# Reading nanobody substitutions against excinuclease ABC subunit C

The target is excinuclease ABC subunit C from Actinomycetes, possibly just one domain of it.

Target sequence: MAFVYILECSDGSLYTGSTDRDVEHRVWQHNHDDAWAANHTRRHRPVNLVWCASVPDAGRAFALEKQIQGWSRAKKLALIDGRLEDLPALSRSRSGQTP

Starting nanobody (both chains are numbered sequentially, with no antibody scheme): QVQLAETGGGLVQPGGARTLSCAASESIRGIFSTGWYRQAPGKPRELVAEINVAGKITYGDSLKGRFTISRDNAANTVNLQMNNLAPEDTALYYCNALNLRDGEFDDYWGQGTQVTVSS

Structure prediction before any mutation:
């Protein structure tokens, strides 16, 4: 069992991560542990958990982290809000539209 | 209970082409990605191709652009077009769907369809 998660940082940015441990402890590390926090989250504390999901294993969780990490803010917000059905349209809205 | 069904496997001559198709037994809400994996005897299962919910396609490293994944929303299928097949493409090909519901990711797997490339 692992997790993929999104934090909202103090500057309003969205940070995507994954962990094979307790998500609340990982959020604590981002806020308080300079050795284990990411550079971005350390520089933009406090950070708050705004979304997470369980994943069958850590390798899968890391792959999902990398996929979601590359998403636009609008797509990440759709995921946070539970609007999975909006993601196809948000991916096609500009030069990427298909016939 | 949702089941994934693969079709289109079989015996193919080297250089040949084949289209695999995958359909779900019922509509799956919360699909995050769909795709194809394969497993040759004595080798680990490897990604062939996937399409995630944002529309990004990822291909496995060994395919050299010979394979194309597409989704037919009207038919509710995900298809794998395989071209210029070679003996090293011989494997059991599995359909996969990754579902996200109620804060949980879960995998669905098909039973697999055999593709055999012979001389």
């Amino acid at each position: 069992m692992a997790f993929v998660y999104i934090l909202e940082c103090s500057d309003g940015s969205l940070y995507t991560g994954s962990t094979d441990r307790d998500v609340e402890h990982r959020v604590w590390q981002h806020n308080h542990d300079d050795a284990w926090a990411a550079n971005h989250t350390r520089r933009h504390r406090p950070v708050n958990l705004v979304w997470c999901a369980s994943v069958p294993d850590a390798g899968r969780a890391f792959a999902l982290e990398k996929q979601i990490q590359g998403w636009s803010r609008a797509k990440k917000l759709a995921l946070i809000d539970g609007r999975l059905e909006d993601l196809p349209a948000l991916s096609r809205s500009r030069s990427g539209q298909t016939p | 209970q949702v089941q994934l069904a693969e079709t289109g496997g079989g015996l193919v001559q080297p250089g040949g082409a084949r289209t695999l198709s995958c359909a779900a037994s019922e509509s799956i809400r919360g699909i995050f990605s769909t795709g194809w994996y394969r497993q040759a005897p004595g080798k680990p299962r490897e990604l062939v191709a996937e399409i995630n919910v944002a529309g990004k396609i990822t291909y496995g490293d060994s395919l050299k652009g010979r394979f194309t994944i597409s989704r037919d929303n009207a038919a509710n299928t995900v298809n794998l077009q395989m071209n210029n097949l070679a003996p090293e493409d011989t494997a059991l090909y599995y359909c996969n769907a990754l579902n996200l519901r109620d804060g949980e990711f879960d995998d669905y797997w098909g039973q697999g369809t055999q593709v055999t490339v012979s001389s």

Every structure and binding change below is a computed prediction for that variant, not a measurement.

## 1. F32Q/V53L/L100R

This mutant is predicted to bind much more weakly than the starting nanobody, our first template. The substitutions span all three CDR loops and all alter hydrophobic contacts. In the template, F32 lies against target L64, I68 and W71, V53 against target L84 and L87, and L100 against target L84.

The mutant has no reliable docking position. Putting polar glutamine and charged arginine on greasy surfaces is a likely cause, though the three effects cannot be separated.

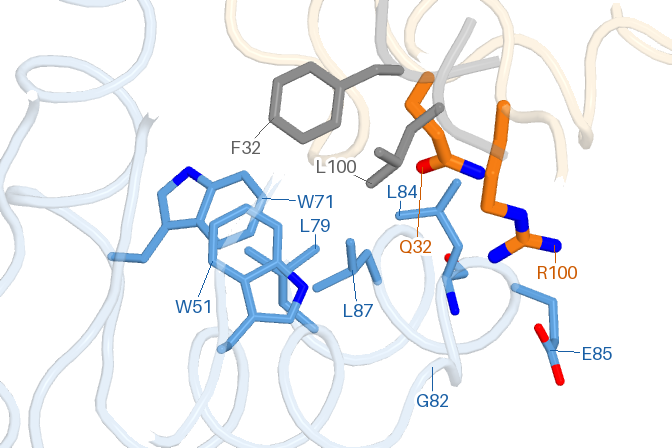
L100R and F32Q laid onto the template's pose near target W71, L79, L84 and L87, with old side chains in gray, new ones in orange and target residues in blue. In every panel, a dashed line is a polar contact in that particular model; the description keeps to bonds found in a majority of the models.

## 2. E50H

Predicted binding is far weaker with E50H. The template's E50, in CDR2, only grazes target Q67, yet replacing it leaves the model unable to place the nanobody with confidence. So light a contact does not explain the loss. The glutamate may matter through its charge or by supporting neighboring binder residues.

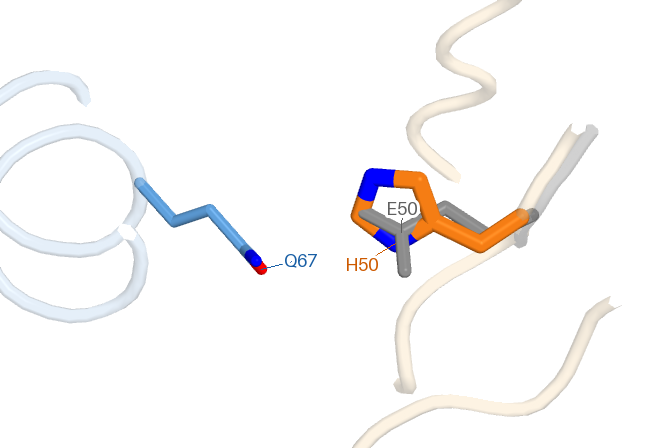
E50H beside target Q67.

## 3. E50Y/V53P/D107L

Predicted binding is about unchanged, but the nanobody docks differently. Y50 leaves target Q67, hydrogen-bonds to the backbone of target L79 and rests against D81 and G82. P53 moves from the target's L84 and L87 to its C52. In CDR3, D107 gives up a salt bridge with target R60, and the leucine replacing it meets target L84.

Because the pose shifts, this says little about whether the substitutions suit the original arrangement. The template stays.

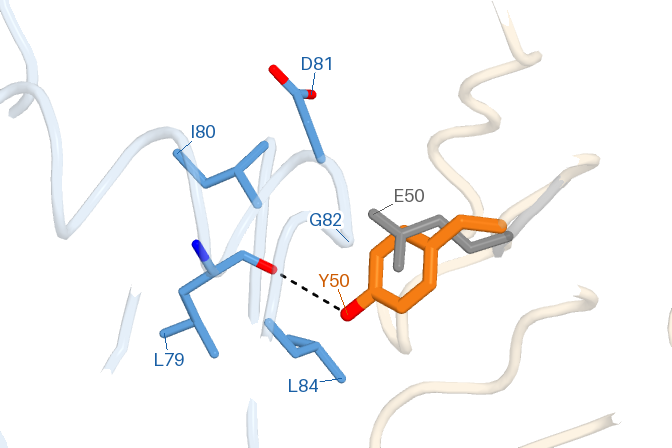
E50Y near target L79, D81 and G82, with the old binder laid onto the new pose.

## 4. G30S

G30S is expected to leave affinity much as it is. The CDR1 glycine only brushes target L84, and serine makes no lasting contact. There seems little to gain or lose from a small neutral residue at this edge, and G30 stays.

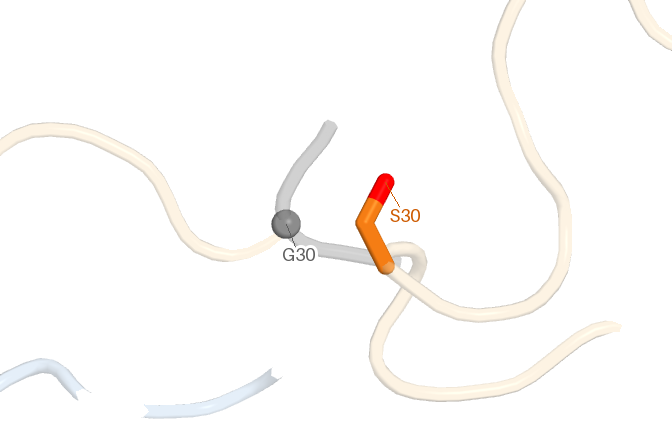
G30S with the old binder laid onto the new pose and no target residue near enough to draw.

## 5. V53S/F105L

This pair is expected to reduce affinity sharply. The template's F105, in CDR3, nestles among target V4, W51, A53, V55 and L64, while its backbone hydrogen-bonds to that of target S54, on a strand.

Leucine is hydrophobic too, but lacks the broad ring that reaches across this site. Serine at binder position 53 also removes a nonpolar contact with target L84 and L87. Either loss could explain why no convincing complex emerges.

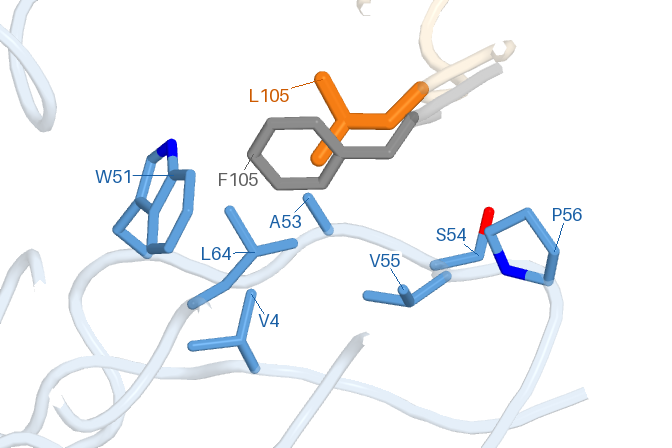
F105L laid onto the template's pose among target V4, W51, A53, V55 and L64.

## 6. N96H/G103A/D107L

The model predicts much weaker binding for this CDR3 mutant and finds no dependable pose. In the template, N96 sits at the fringe of target R60, D107 forms a salt bridge with that arginine, and G103 makes a backbone hydrogen bond with target S54.

Changing both partners of target R60 may be the problem. Alanine can still make backbone bonds, although it restricts the loop more than glycine. No single substitution can be blamed.

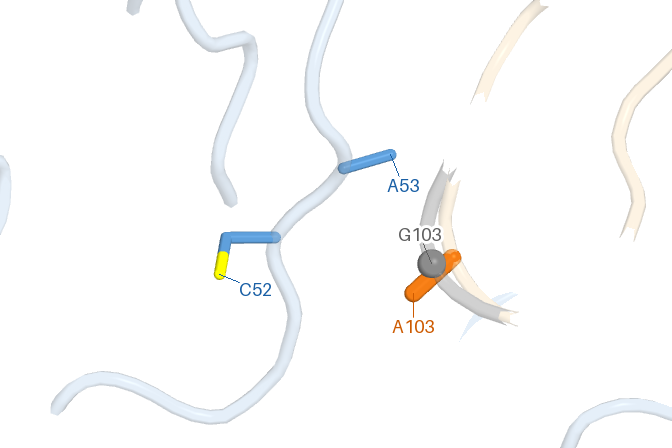
G103A next to target C52 and A53.

## 7. I31L/F32Y/N52L

These substitutions are predicted to weaken binding. Y32 keeps the phenylalanine's contacts with target L64 and W71 and adds a hydrogen bond to Q67, but loses I68. In CDR2, N52 donates or accepts a hydrogen bond at target Q67, whereas leucine can only lean against it. The faint touch of binder I31 on target L84 disappears too.

A plausible reading is that tyrosine's new bond does not repay the lost packing and the lost asparagine bond.

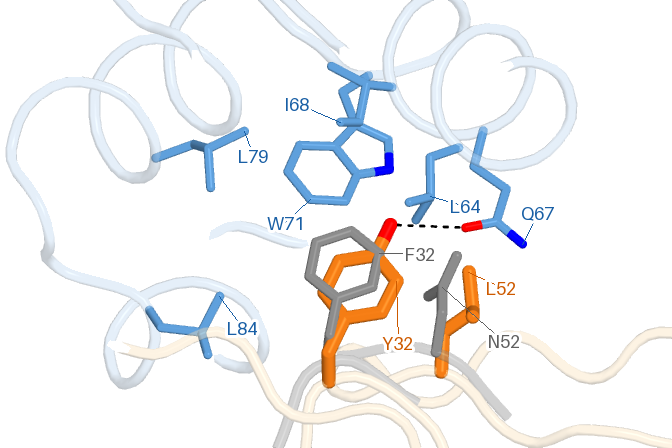
F32Y and N52L with target L64, Q67, I68 and W71.

## 8. I28V/G30D

This CDR1 pair is expected to enhance affinity, and it becomes the template. Neither isoleucine nor valine at position 28 holds a contact with the target, and D30 skims target L84 just as glycine did. The one addition is elsewhere, as binder V53 now also reaches target P88.

Contacts at the substituted positions do not explain the gain. An indirect effect through loop shape or charge is possible.

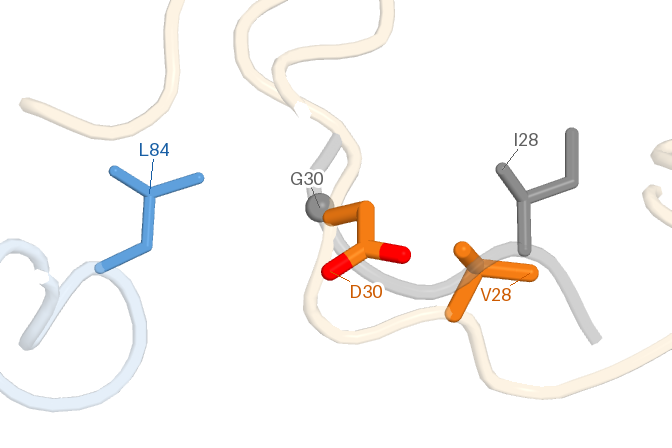
G30D and I28V, with target L84 drawn.

## 9. S33V/N99T/G103L

Predicted binding is stronger again, so all three substitutions are carried forward. L103 keeps the backbone hydrogen bond to target S54 and adds a side chain that lies on target W51 and A53. V33, in CDR1, comes lightly against target L64 and Q67, where serine had no steady partner. Position 99 stays out of contact, and binder V53 loses target P88.

Leucine covering a hydrophobic strand surface that glycine left bare is the most visible explanation, although it is not tested alone. Position 103 evidently does not have to be glycine.

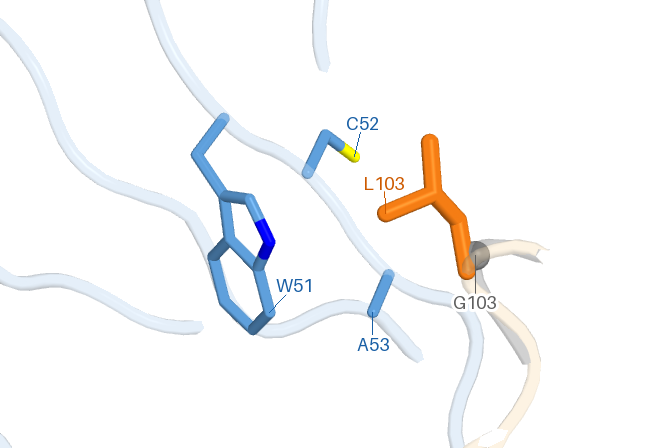
G103L beside target W51, C52 and A53.

## 10. L98K

L98K is expected to hurt badly. The template's L98, in CDR3, sits against R60 and L64 on a target helix, and with lysine there the model cannot settle on a complex.

Lysine would bring a positive charge next to an arginine and into a nonpolar contact, probably paying for both repulsion and lost hydration. As a lone substitution, it shows clearly that this position is sensitive.

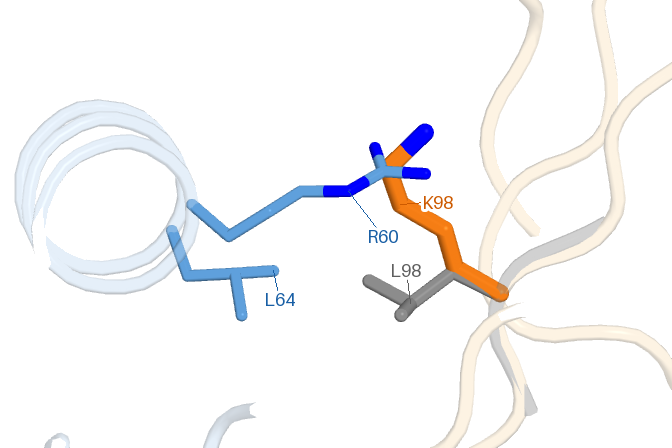
L98K laid onto the template's pose beside target R60 and L64.

## 11. L98G/L103F/F105Y

This mutant is predicted to bind far more weakly, with no trustworthy pose. Glycine removes the side chain that meets target R60 and L64. Phenylalanine adds bulk where binder L103 rests on target W51 and A53, and tyrosine brings a hydroxyl into the largely nonpolar site of binder F105.

Each could disturb CDR3 packing, so the result does not rule out either aromatic substitution on its own.

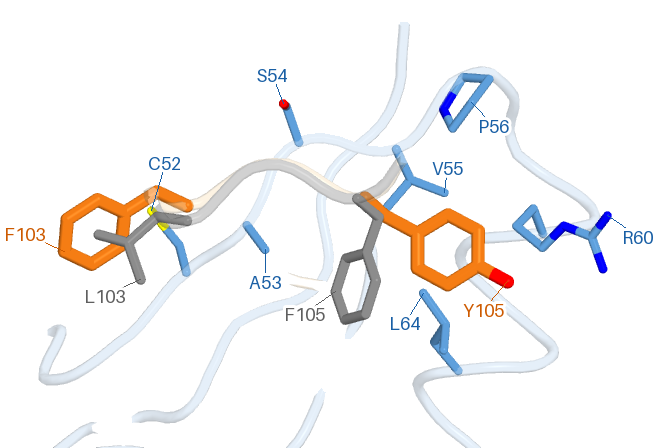
F105Y and L103F near target A53, S54, V55 and L64.

## 12. E50L/A54Y

Predicted affinity drops steeply with this CDR2 pair, and the docking becomes uncertain. In the current template, E50 hydrogen-bonds to target Q67, which a leucine side chain cannot do. Binder A54 tucks against target W71 and makes a backbone hydrogen bond to target S91, so a tyrosine may crowd that corner.

Since E50H alone was so costly, losing the glutamate could be enough to account for this.

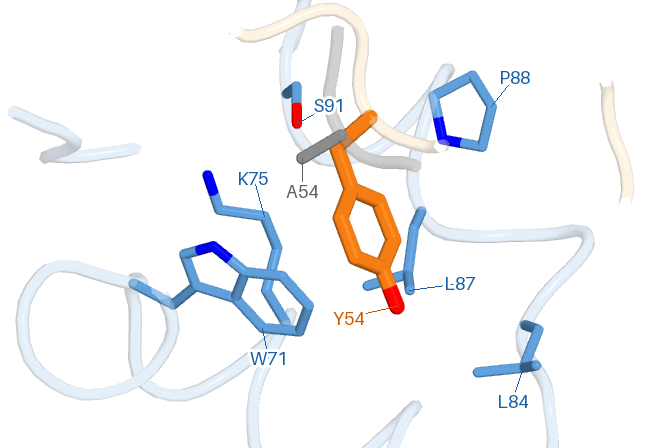
A54Y laid onto the template's pose near target W71, K75, L87 and S91.

## 13. V33W/F105L/D106W

This combination is expected to reduce affinity greatly, and no credible pose remains. Binder V33 makes only glancing contact with target L64 and Q67, as does binder D106 with target P56. A light contact need not mean there is room for tryptophan. F105L also removes the ring from the hydrophobic site on the target's strands, so crowding and underfilling may both contribute.

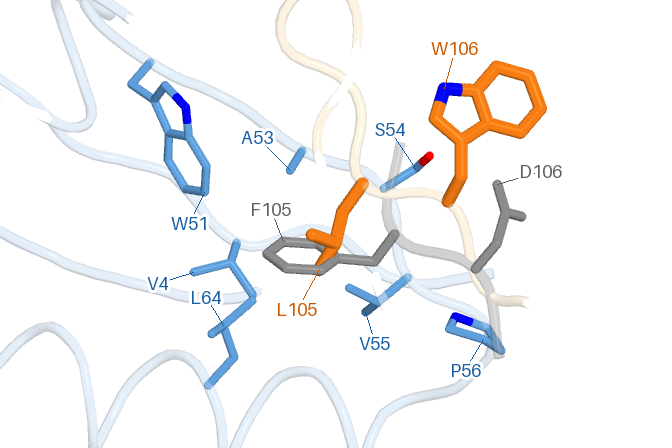
F105L and D106W near target V4, W51, V55, P56 and L64.

## 14. R29K

R29K makes no real difference to predicted binding. Neither residue keeps a contact with the target from this CDR1 position, and the positive charge is conserved. The template retains arginine.

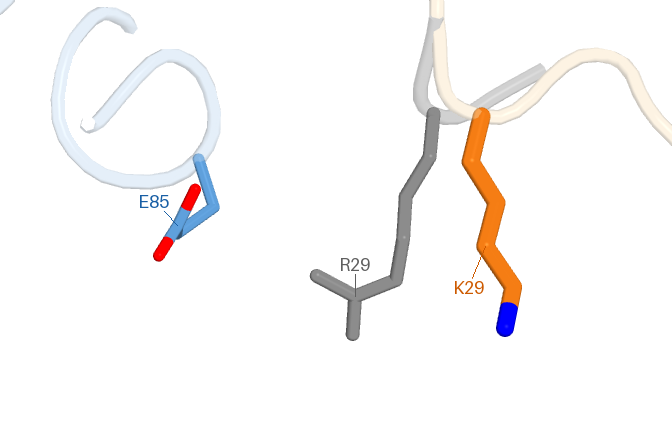
R29K, with target E85 drawn.

## 15. R29L/A54D/D107E

Predicted binding stays about level, and none of these is kept. D54 preserves the packing on target W71 and the backbone bond to S91, while adding a hydrogen bond to W71, contact with L87 and a salt bridge with K75. Like the aspartate before it, E107 pairs with target R60 and sits near the like-charged target D57. L29 makes no steady contact.

More contacts do not guarantee a gain. The cost of stripping water from the new carboxylate may cancel its bonds, or the other substitutions may offset them.

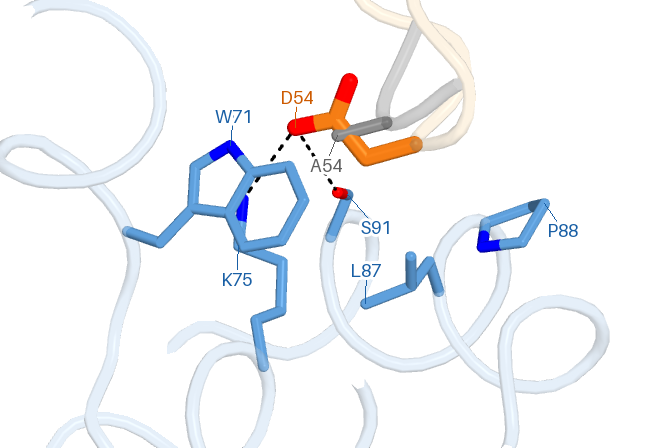
A54D among target W71, K75, L87, P88 and S91.

## 16. R29L/L103I/F105L

This mutant is predicted to bind much more weakly and cannot be docked with confidence. Position 29 is out of contact, and R29L was tolerated in the previous mutant, which points toward CDR3. Isoleucine branches close to the backbone and may fit target W51 and A53 less well than leucine.

Every mutant containing F105L has fared very poorly. That suggests the ring matters, though other substitutions always came with it.

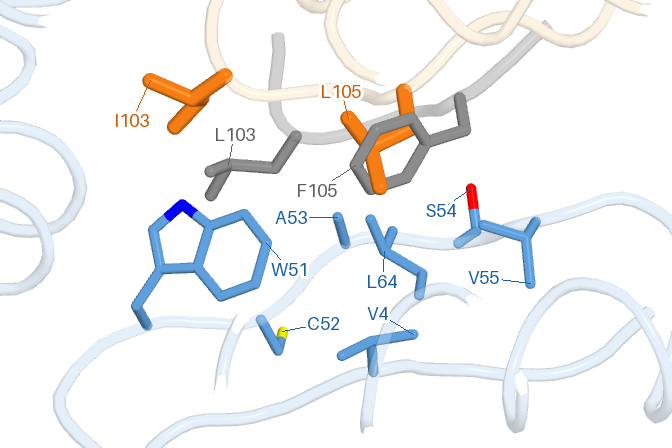
F105L and L103I against target V4, W51, A53, S54 and V55.

## 17. K56D

K56D is predicted to bind more tightly and is kept. The CDR2 lysine has no steady partner, whereas aspartate hydrogen-bonds to W71 in a target loop, presumably at the indole NH. Binder L98 also gains contact with target P56.

This gain belongs to a single substitution. The likely reason is that a short hydrogen-bond acceptor suits the tryptophan better than a long, positively charged side chain.

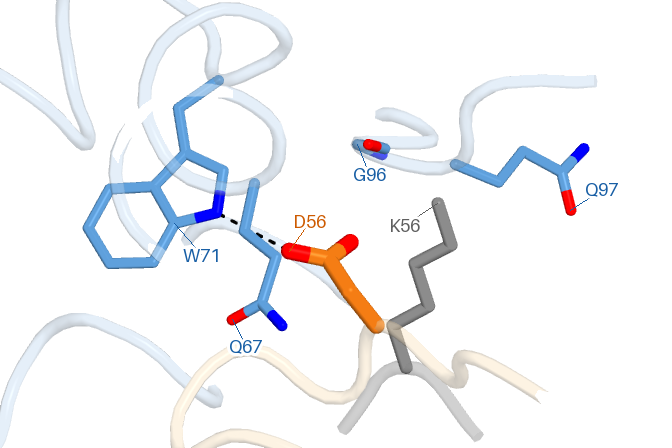
K56D near target Q67, W71, G96 and Q97.

## What this target wants from a binder

The best design is mutant 17, which carries I28V/G30D/S33V/K56D/N99T/G103L. It is predicted to bind far more tightly than the starting nanobody, with a confidently modelled interface.

Final sequence: QVQLAETGGGLVQPGGARTLSCAASESVRDIFVTGWYRQAPGKPRELVAEINVAGDITYGDSLKGRFTISRDNAANTVNLQMNNLAPEDTALYYCNALTLRDLEFDDYWGQGTQVTVSS

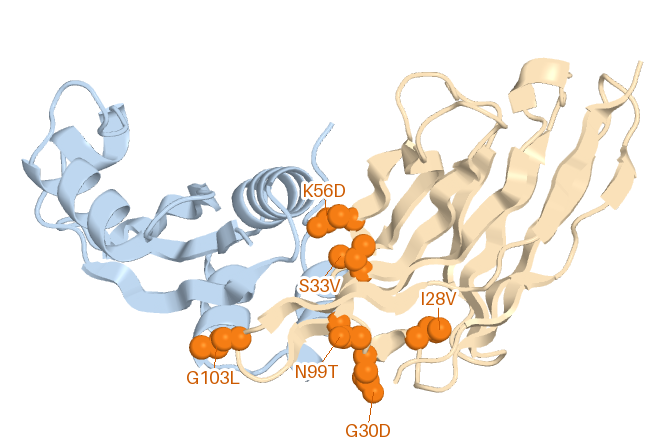
The final complex, with the target in pale blue, the binder in pale orange and side chains that differ from the start as orange spheres.

The predictions favor a hydrophobic CDR3 laid along the target's strands. Binder F105 fills the site formed by target V4, W51, A53, V55 and L64, binder L103 covers target W51 and A53, and both make backbone hydrogen bonds to target S54. Binder L98 adds nonpolar contact with target P56 and L64.

They also favor nonpolar residues over the target's helices and W71: binder F32 on target L64, W71 and L79, V53 on target L87, L100 on target L84, and a small A54 by target W71. Polar partners complete the interface, with binder E50 and N52 bonding to target Q67, D56 to target W71, and N96 and an acidic residue at 107 to target R60.

The clearest things to avoid, according to the predictions, are lysine at binder position 98 and histidine at 50. Replacing F105, making binder positions 32, 53 or 100 polar, and adding large rings at 33, 54 or 106 also look risky, though that evidence comes only from combined substitutions.